Mutating an antibody Fv against a bacterial monooxygenase

The target was an antibiotic biosynthesis monooxygenase from Pseudomonadota, possibly a single domain of the full protein. The site was a helical stretch and the strands beside it. No binding measurements enter this account; every structure and every effect was predicted.

Target sequence: MAIKFIVAVITAESGHADVVQKTLEAAVPVVRQEPGCLQYELHHDQSKPGRFVMVEQWQDAEALKLHSEAPAFRQLSGVLNGRASLDILDLAKIV

Starting Fv, heavy and light variable domains: VH: EVQLQQSGGELAKPGASVKMSCKSSGYSFQFPMMHWAKQAAGAGLEWIGYIANVYLVLAYNAAFKGKATLAADKSSSTAYMAAAALTSEDSAVYYCARQDGDAMEYWGQGTTLTVSS VL: DVLMTQAPLTLPVSLGDQASISCRSSQALVDSNGDTLLEWYLQKPGQSPALLIYKVSNRFSGVPDRFSGSGSGTDFTLKISRVEAEDLGVYYCFQNLQSPKTFGGGTKLEIK

Computed backbone of the complex, before any changes:
Amino acid sequence: MAIKFIVAVITAESGHADVVQKTLEAAVPVVRQEPGCLQYELHHDQSKPGRFVMVEQWQDAEALKLHSEAPAFRQLSGVLNGRASLDILDLAKIV
Amino acid sequence: EVQLQQSGGELAKPGASVKMSCKSSGYSFQFPMMHWAKQAAGAGLEWIGYIANVYLVLAYNAAFKGKATLAADKSSSTAYMAAAALTSEDSAVYYCARQDGDAMEYWGQGTTLTVSS
Amino acid sequence: DVLMTQAPLTLPVSLGDQASISCRSSQALVDSNGDTLLEWYLQKPGQSPALLIYKVSNRFSGVPDRFSGSGSGTDFTLKISRVEAEDLGVYYCFQNLQSPKTFGGGTKLEIK
Repeated sequence: MAIKFIVAVITAESGHADVVQKTLEAAVPVVRQEPGCLQYELHHDQSKPGRFVMVEQWQDAEALKLHSEAPAFRQLSGVLNGRASLDILDLAKIV
Repeated sequence: EVQLQQSGGELAKPGASVKMSCKSSGYSFQFPMMHWAKQAAGAGLEWIGYIANVYLVLAYNAAFKGKATLAADKSSSTAYMAAAALTSEDSAVYYCARQDGDAMEYWGQGTTLTVSS
Repeated sequence: DVLMTQAPLTLPVSLGDQASISCRSSQALVDSNGDTLLEWYLQKPGQSPALLIYKVSNRFSGVPDRFSGSGSGTDFTLKISRVEAEDLGVYYCFQNLQSPKTFGGGTKLEIK
């Protein structure tokens, strides 16, 4: 019932920005087809090379669970592990 | 290199609760799924559930719903499993196992729980 | 739940023998990418389980090439081409597709 609002900040380690970006780009169309994905939009921080932001909305906690088990997320995690750091903001909408 | 250090063995009375820990070392804790499994003496492995650390998503085997509770503390890189309303059937070795990608690549040394009569 | 059935339950061997362990799932284990999420683990005496094989046939880092996995559909096999003493223990197959994730019952590889 409750929409999950997520902001993921992905910071590539030195020398890995290109592979991180390409991997995130490849995931976007696949993740958008997953059940309950309402928003999945990739951004680049214009002031910090190699920092990316994924803005996400998921229909409910079950949709997010399915995403965490999905091939797209496993593949993304495998490539990014050791090449990027990740900060997840789990948000409650105020207005 | 990733290593998982589990908390020490527990001796508990029937009806009590226990909380065991699994501290992950190495690189990022943020990507792995942390699985838990039970192995009673002389028995095979039984999957309890996982916590997906990135989104703190939980999944449980129905056999352990209400028995086991999974949690994680990102700041200490530690996963936890609590078990409630203990009986002798809960006596077992409990393992944590970390999945960074396709499989459970790293396993803790196990925590032995003994529930007395 | 996906039932995982292993055979044999106990496999006595001599060192240097070939060993073959069977795992059958109650349903296919194929994900949306077409990958089959079948894994093999070895638990040596007194030790924690350790990953050997993932996605049916991929050896995990550091696993000797005498271990090979194969299979499709619902039928899977782990082979050890020449058994060494360090290979003794209990082998578990595991399906990682569907919650609850499930282990096979185990196959104990032991000396004759």

The helical part of the site ran from Leu64 to Leu80 and led through Asn81 and Gly82 into a strand bearing Ala84, Leu86 and Ile88. Ile6, Ala8 and Glu56 lay on other strands. Binder residues are prefixed H: or L: and numbered sequentially along each chain, without an antibody numbering scheme; unprefixed residues are the target's. Each variant was built on the working design, the best one so far, and compared with it.

The first mutation was H:Tyr27→Val in CDR-H1, where the tyrosine lay against Asn81. With valine in place, the binder was predicted to bind better, and this became the working design. The valine only grazed Gly82, and H:Gln30 lost its hydrogen bond to the Leu86 backbone, so the contacts did not explain the gain.

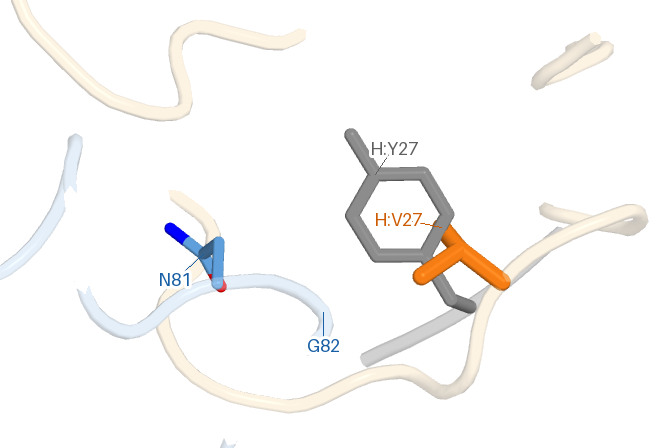
H:Tyr27→Val beside Asn81 and Gly82, with the old side chain gray, the new one orange and target residues blue. The close-ups each come from a single predicted structure, whose polar contacts are dashed; the description keeps to bonds found in a majority of the models.

H:Pro32→Tyr replaced a CDR-H1 proline that brushed Asn81. Carrying it, the binder was about unchanged in predicted binding, and proline stayed. The tyrosine found no lasting partner. H:Asp100 lost contacts with Gly78 and Asn81, L:Leu37 left Arg74, and L:Lys55 came near that like-charged arginine, all at little apparent cost.

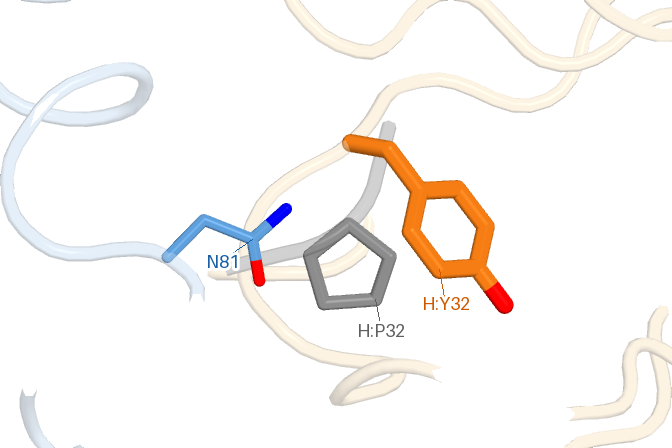
H:Pro32→Tyr near Asn81.

H:Ala52→Asn altered a CDR-H2 residue with no consistent target contact. Predicted affinity increased, and the mutation was carried forward. The asparagine rested against Ser68, suggesting that a somewhat longer, polar side chain filled unused space beside this small polar helix residue.

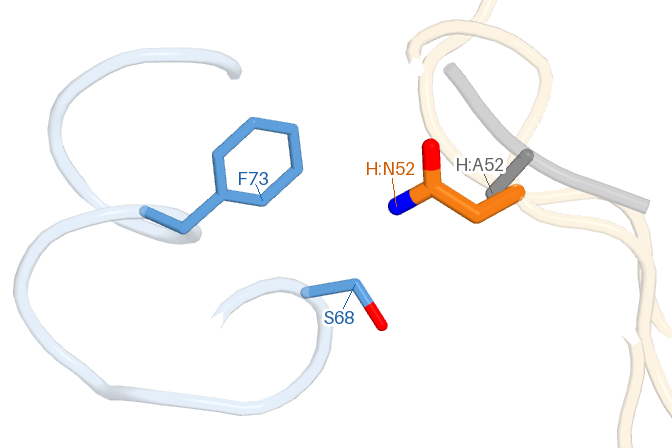
H:Ala52→Asn with Ser68 and Phe73.

H:Asp102→Leu changed a CDR-H3 aspartate that formed a salt bridge with Arg74. With leucine there, the binder was expected to bind worse, and the variant was dropped. Leucine has a similar shape but no charge, and it made no stable contact. Losing the ion pair was the likely cause.

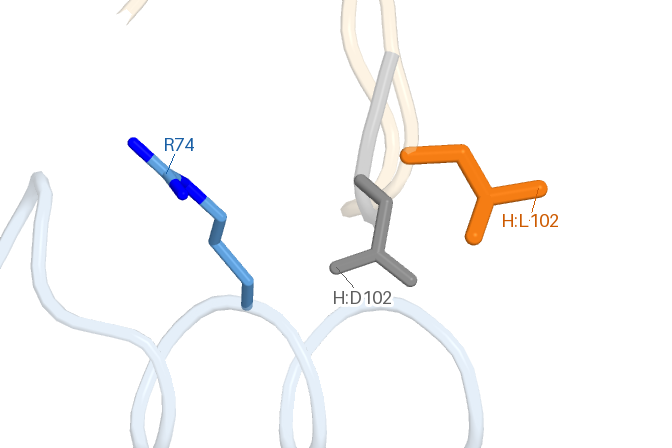
H:Asp102→Leu near Arg74.

L:Ser99→Asn exchanged a CDR-L3 serine that hydrogen-bonded to Glu69. Relative to the working design, modelled binding was about the same, so serine remained. Asparagine kept the bond, presumably because either side chain can donate to a carboxylate. In CDR-H1, H:Ser28 gained a backbone hydrogen bond to Asn81, and H:Phe31 met Ser77 and Leu80 as H:Pro32 left Ser77.

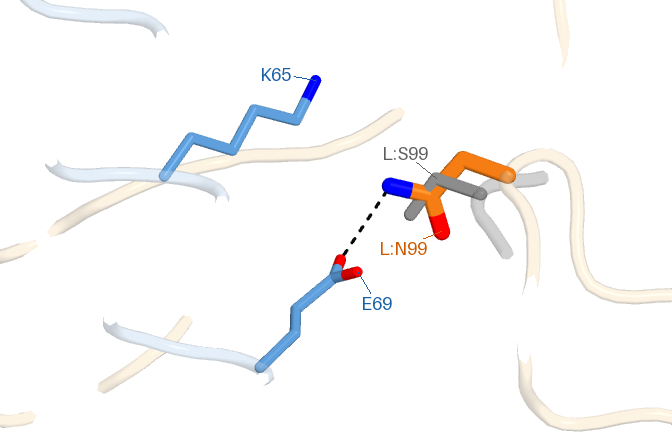
L:Ser99→Asn with Lys65 and Glu69.

L:Leu37→Glu replaced a CDR-L1 leucine lying against Arg74. Affinity was predicted to decrease, and leucine was retained. The glutamate formed a salt bridge with Arg74, but H:Asp102 and L:Asp31 lost theirs. The backbones of H:Gly101 and H:Asp102 now bonded to the arginine, while H:Asp100 lost its backbone bond to Ser77. The extra acid seemed to compete for an arginine that was already well paired.

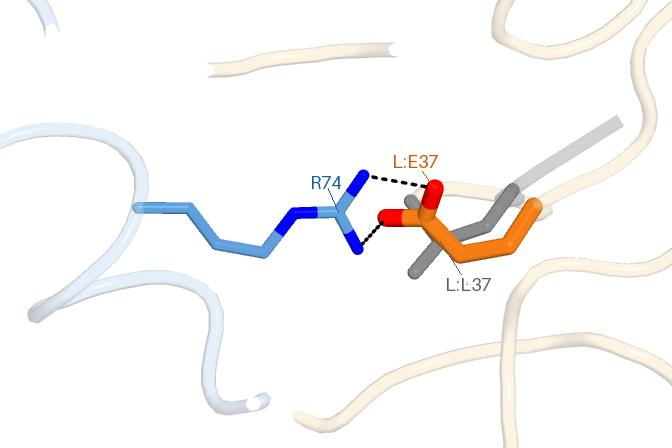
L:Leu37→Glu beside Arg74.

H:Val27→Tyr restored the starting residue where valine skimmed Gly82. With tyrosine back, the binder was computed to bind about as well, and valine stayed. The ring lay against Asn81 and Gly82 without evident benefit. Since this reversal, made with H:Asn52 present, did not undo the earlier gain, any preference for valine looked uncertain or dependent on context.

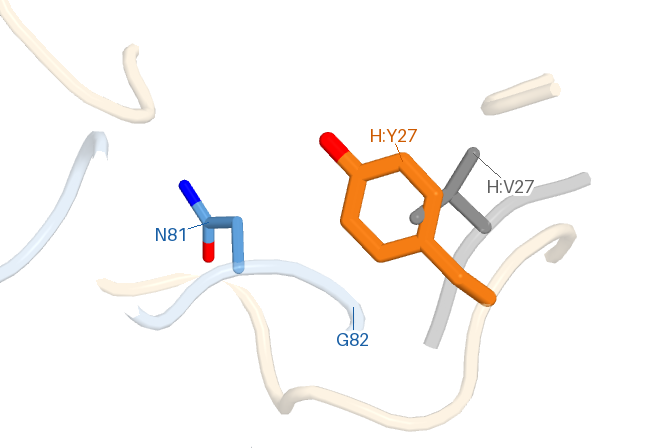
H:Val27→Tyr with Asn81 and Gly82.

H:Phe31→Tyr added a hydroxyl to a CDR-H1 ring that, in the working design's model, only lightly touched Asn81. Carrying it, the binder was impaired in predicted binding, and the mutation was discarded. The tyrosine contacted Ser77, Leu80, Asn81, Ala84 and Leu86 and hydrogen-bonded to the Ala84 backbone, while H:Pro32 lost Ser77. These richer contacts did not account for the decline, though burying a hydroxyl among largely nonpolar residues may have cost more than the bond returned.

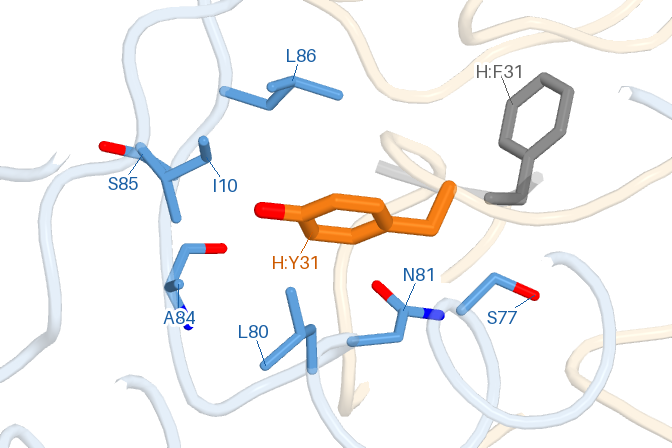
H:Phe31→Tyr with Ser77, Leu80, Asn81, Ala84 and Leu86.

H:Met33→Ile changed a CDR-H1 methionine in glancing contact with Ser68 and Glu69. Predicted affinity stayed roughly level, and methionine was kept. The isoleucine leaned on Phe73, a reasonable nonpolar pairing that apparently did no more than the contacts it replaced.

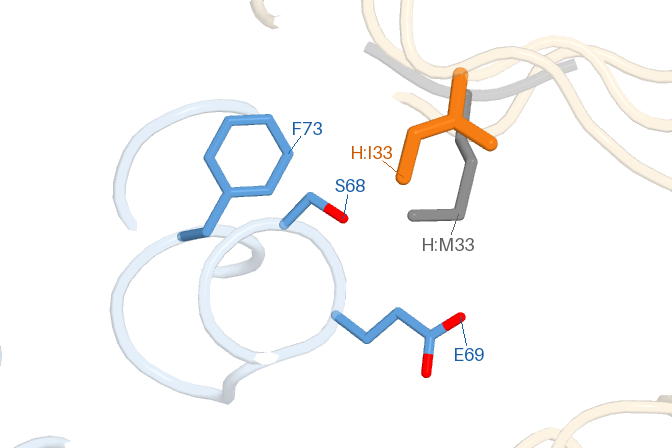
H:Met33→Ile with Ser68, Glu69 and Phe73.

H:Ala59→Tyr enlarged a CDR-H2 residue that just reached Lys65. With tyrosine in place, the binder was expected to bind much as before, and alanine remained. The ring lay along Lys65, and H:Asn52 gained contact with Phe73. Covering a flexible lysine, probably at the rim of the site, seemed to be worth little.

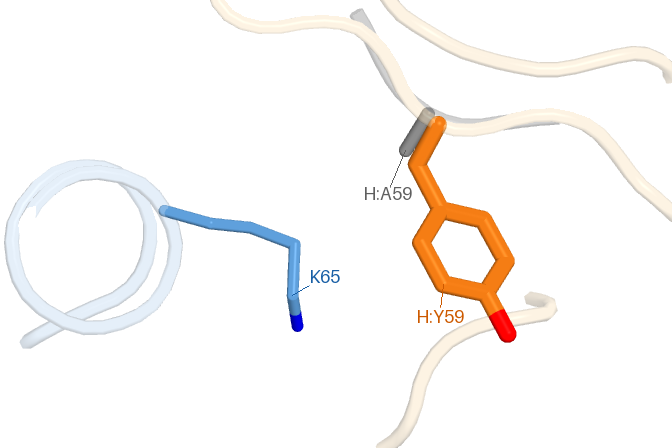
H:Ala59→Tyr beside Lys65.

L:Ser32→Phe replaced a CDR-L1 serine that grazed Pro71. Compared with the working design, modelled binding was weaker, and the variant was set aside. The phenylalanine made no persistent target contact. It may have left a large hydrophobic group exposed or disturbed the loop, but the contacts did not settle this.

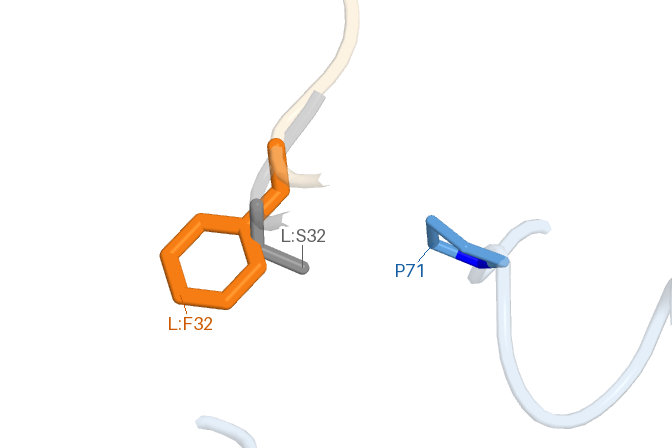
L:Ser32→Phe near Pro71.

L:Asp31→Ile changed a CDR-L1 aspartate that sat against Pro71 and formed a salt bridge with Arg74. Predicted affinity fell sharply, so aspartate stayed. Isoleucine still touched Pro71 but could not pair with the arginine. Arg74 also lost H:Asp102 and L:Leu37, bonded instead to the L:Asn96 backbone, and came close to the like-charged L:Lys101. The aspartate thus appeared to hold Arg74 in position for its other partners.

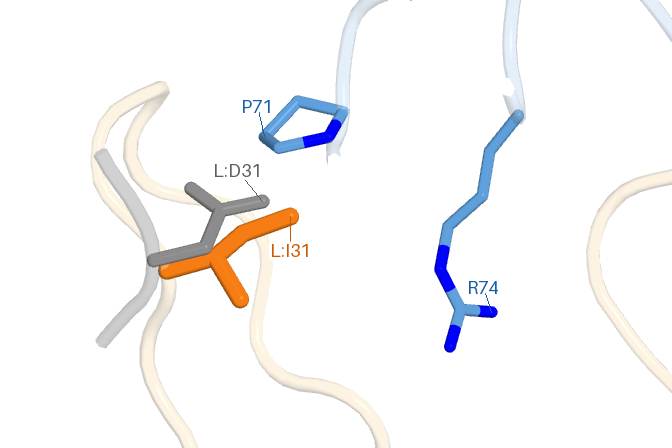
L:Asp31→Ile with Pro71 and Arg74.

H:Val54→Phe/L:Asn33→Ala changed both chains. The CDR-H2 valine had contacted Phe73, Leu86 and Ile88, and the CDR-L1 asparagine Pro71. With both mutations in place, the binder was predicted to bind better, and the pair entered the working design. The phenylalanine kept the valine's partners and also reached Ala8, while the alanine still touched Pro71. H:Phe31 gained Leu80, Asn81 and Ala84, and H:Pro32 left Ser77. Fuller filling of the hydrophobic patch was a plausible reason, but neither mutation was tried alone, so the credit could not be assigned.

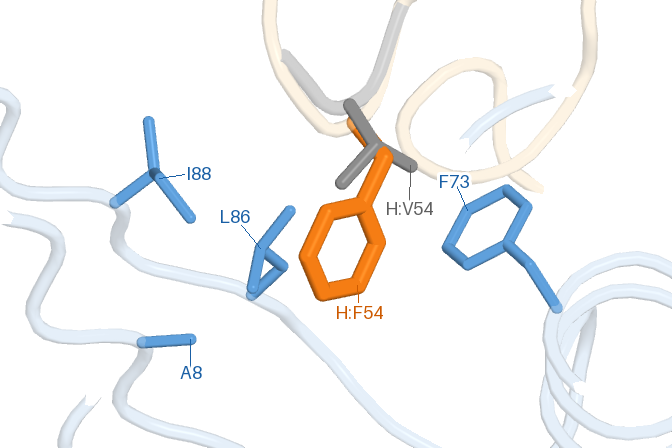
H:Val54→Phe with Ala8, Phe73, Leu86 and Ile88.

H:Asn52→Lys/L:Asp31→Lys replaced the asparagine against Ser68 and the aspartate that touched Pro71 and paired with Arg74. Carrying both, the binder was severely impaired in predicted binding, and the variant was dropped. The complex could not be modelled reliably, leaving no new contacts to read. A positive charge facing Arg74 would fit the earlier loss with isoleucine at L:31, but the lysine at H:52 may also have contributed.

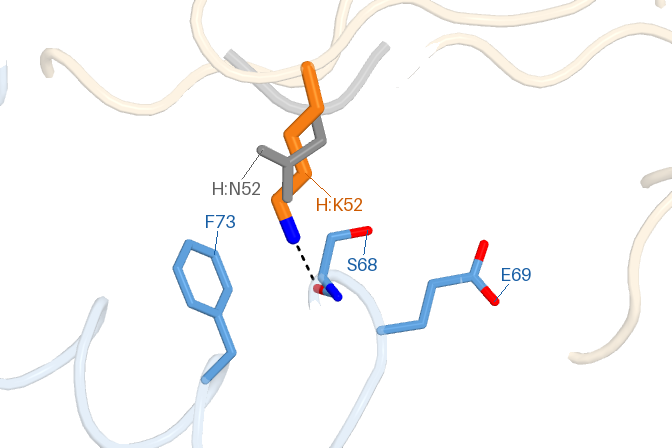
H:Asn52→Lys with Ser68, Glu69 and Phe73.

H:Met33→Trp put a large ring where methionine brushed Ser68. Predicted affinity hardly moved, and methionine remained. The tryptophan contacted Phe73, Arg74 and Ser77, while H:Asn52 lost Ser68. As with isoleucine, new contacts here seemed only to offset those given up.

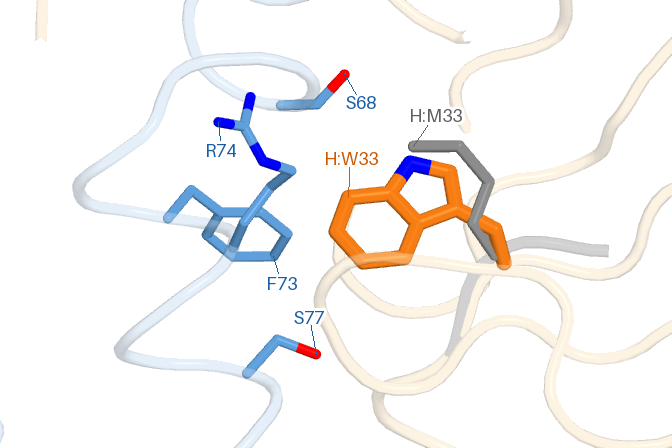
H:Met33→Trp with Ser68, Phe73, Arg74 and Ser77.

The best design overall carried H:Tyr27→Val/H:Ala52→Asn/H:Val54→Phe/L:Asn33→Ala. It was predicted to bind far better than the starting Fv, and its interface was modelled with confidence. In that model H:Val27 touched Asn81, and H:Gln30 again hydrogen-bonded to the Leu86 backbone.

Final sequence: VH: EVQLQQSGGELAKPGASVKMSCKSSGVSFQFPMMHWAKQAAGAGLEWIGYINNFYLVLAYNAAFKGKATLAADKSSSTAYMAAAALTSEDSAVYYCARQDGDAMEYWGQGTTLTVSS VL: DVLMTQAPLTLPVSLGDQASISCRSSQALVDSAGDTLLEWYLQKPGQSPALLIYKVSNRFSGVPDRFSGSGSGTDFTLKISRVEAEDLGVYYCFQNLQSPKTFGGGTKLEIK

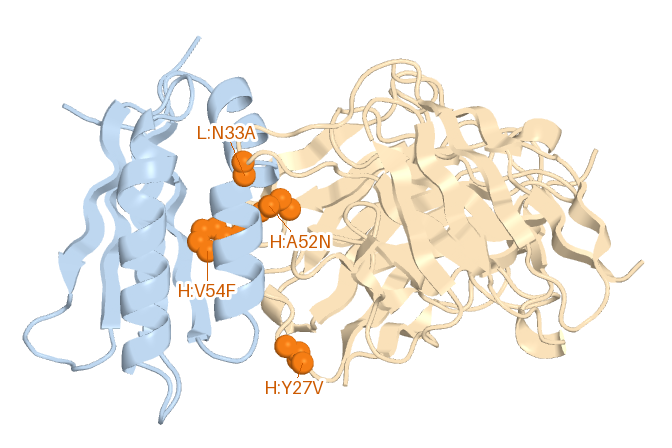
The whole final complex, with the target pale blue, the binder pale orange and side chains that differ from the start as orange spheres.

Taken together, the predictions favored aspartates at L:31 and H:102 to pair with Arg74, and a nonpolar leucine at L:37 alongside them. On the hydrophobic surface they favored phenylalanine at H:31, against Leu80, Ala84 and Leu86. Phenylalanine at H:54, against Ala8, Phe73, Leu86 and Ile88, was supported only together with alanine at L:33. Asparagine was preferred to alanine at H:52, beside Ser68, and either small hydrogen-bond donor tried at L:99 suited Glu69.

Other modelled contacts were never varied, so their importance remained untested. H:Tyr55 lay among Ile6, Leu64, Phe73 and Ile88 and bonded to Glu56 and His67, H:Val57 met Leu64 and Lys65, H:Tyr50 and L:Lys101 engaged Glu69, and H:Asp100 bonded to Ser77, Gly78 and Asn81.

Larger side chains at H:27, H:32, H:33 and H:59 brought no predicted gain. The predictions argued against removing either aspartate at Arg74, introducing lysines together at L:31 and H:52, adding an acid at L:37, adding a hydroxyl at H:31, or placing a bulky ring at L:32.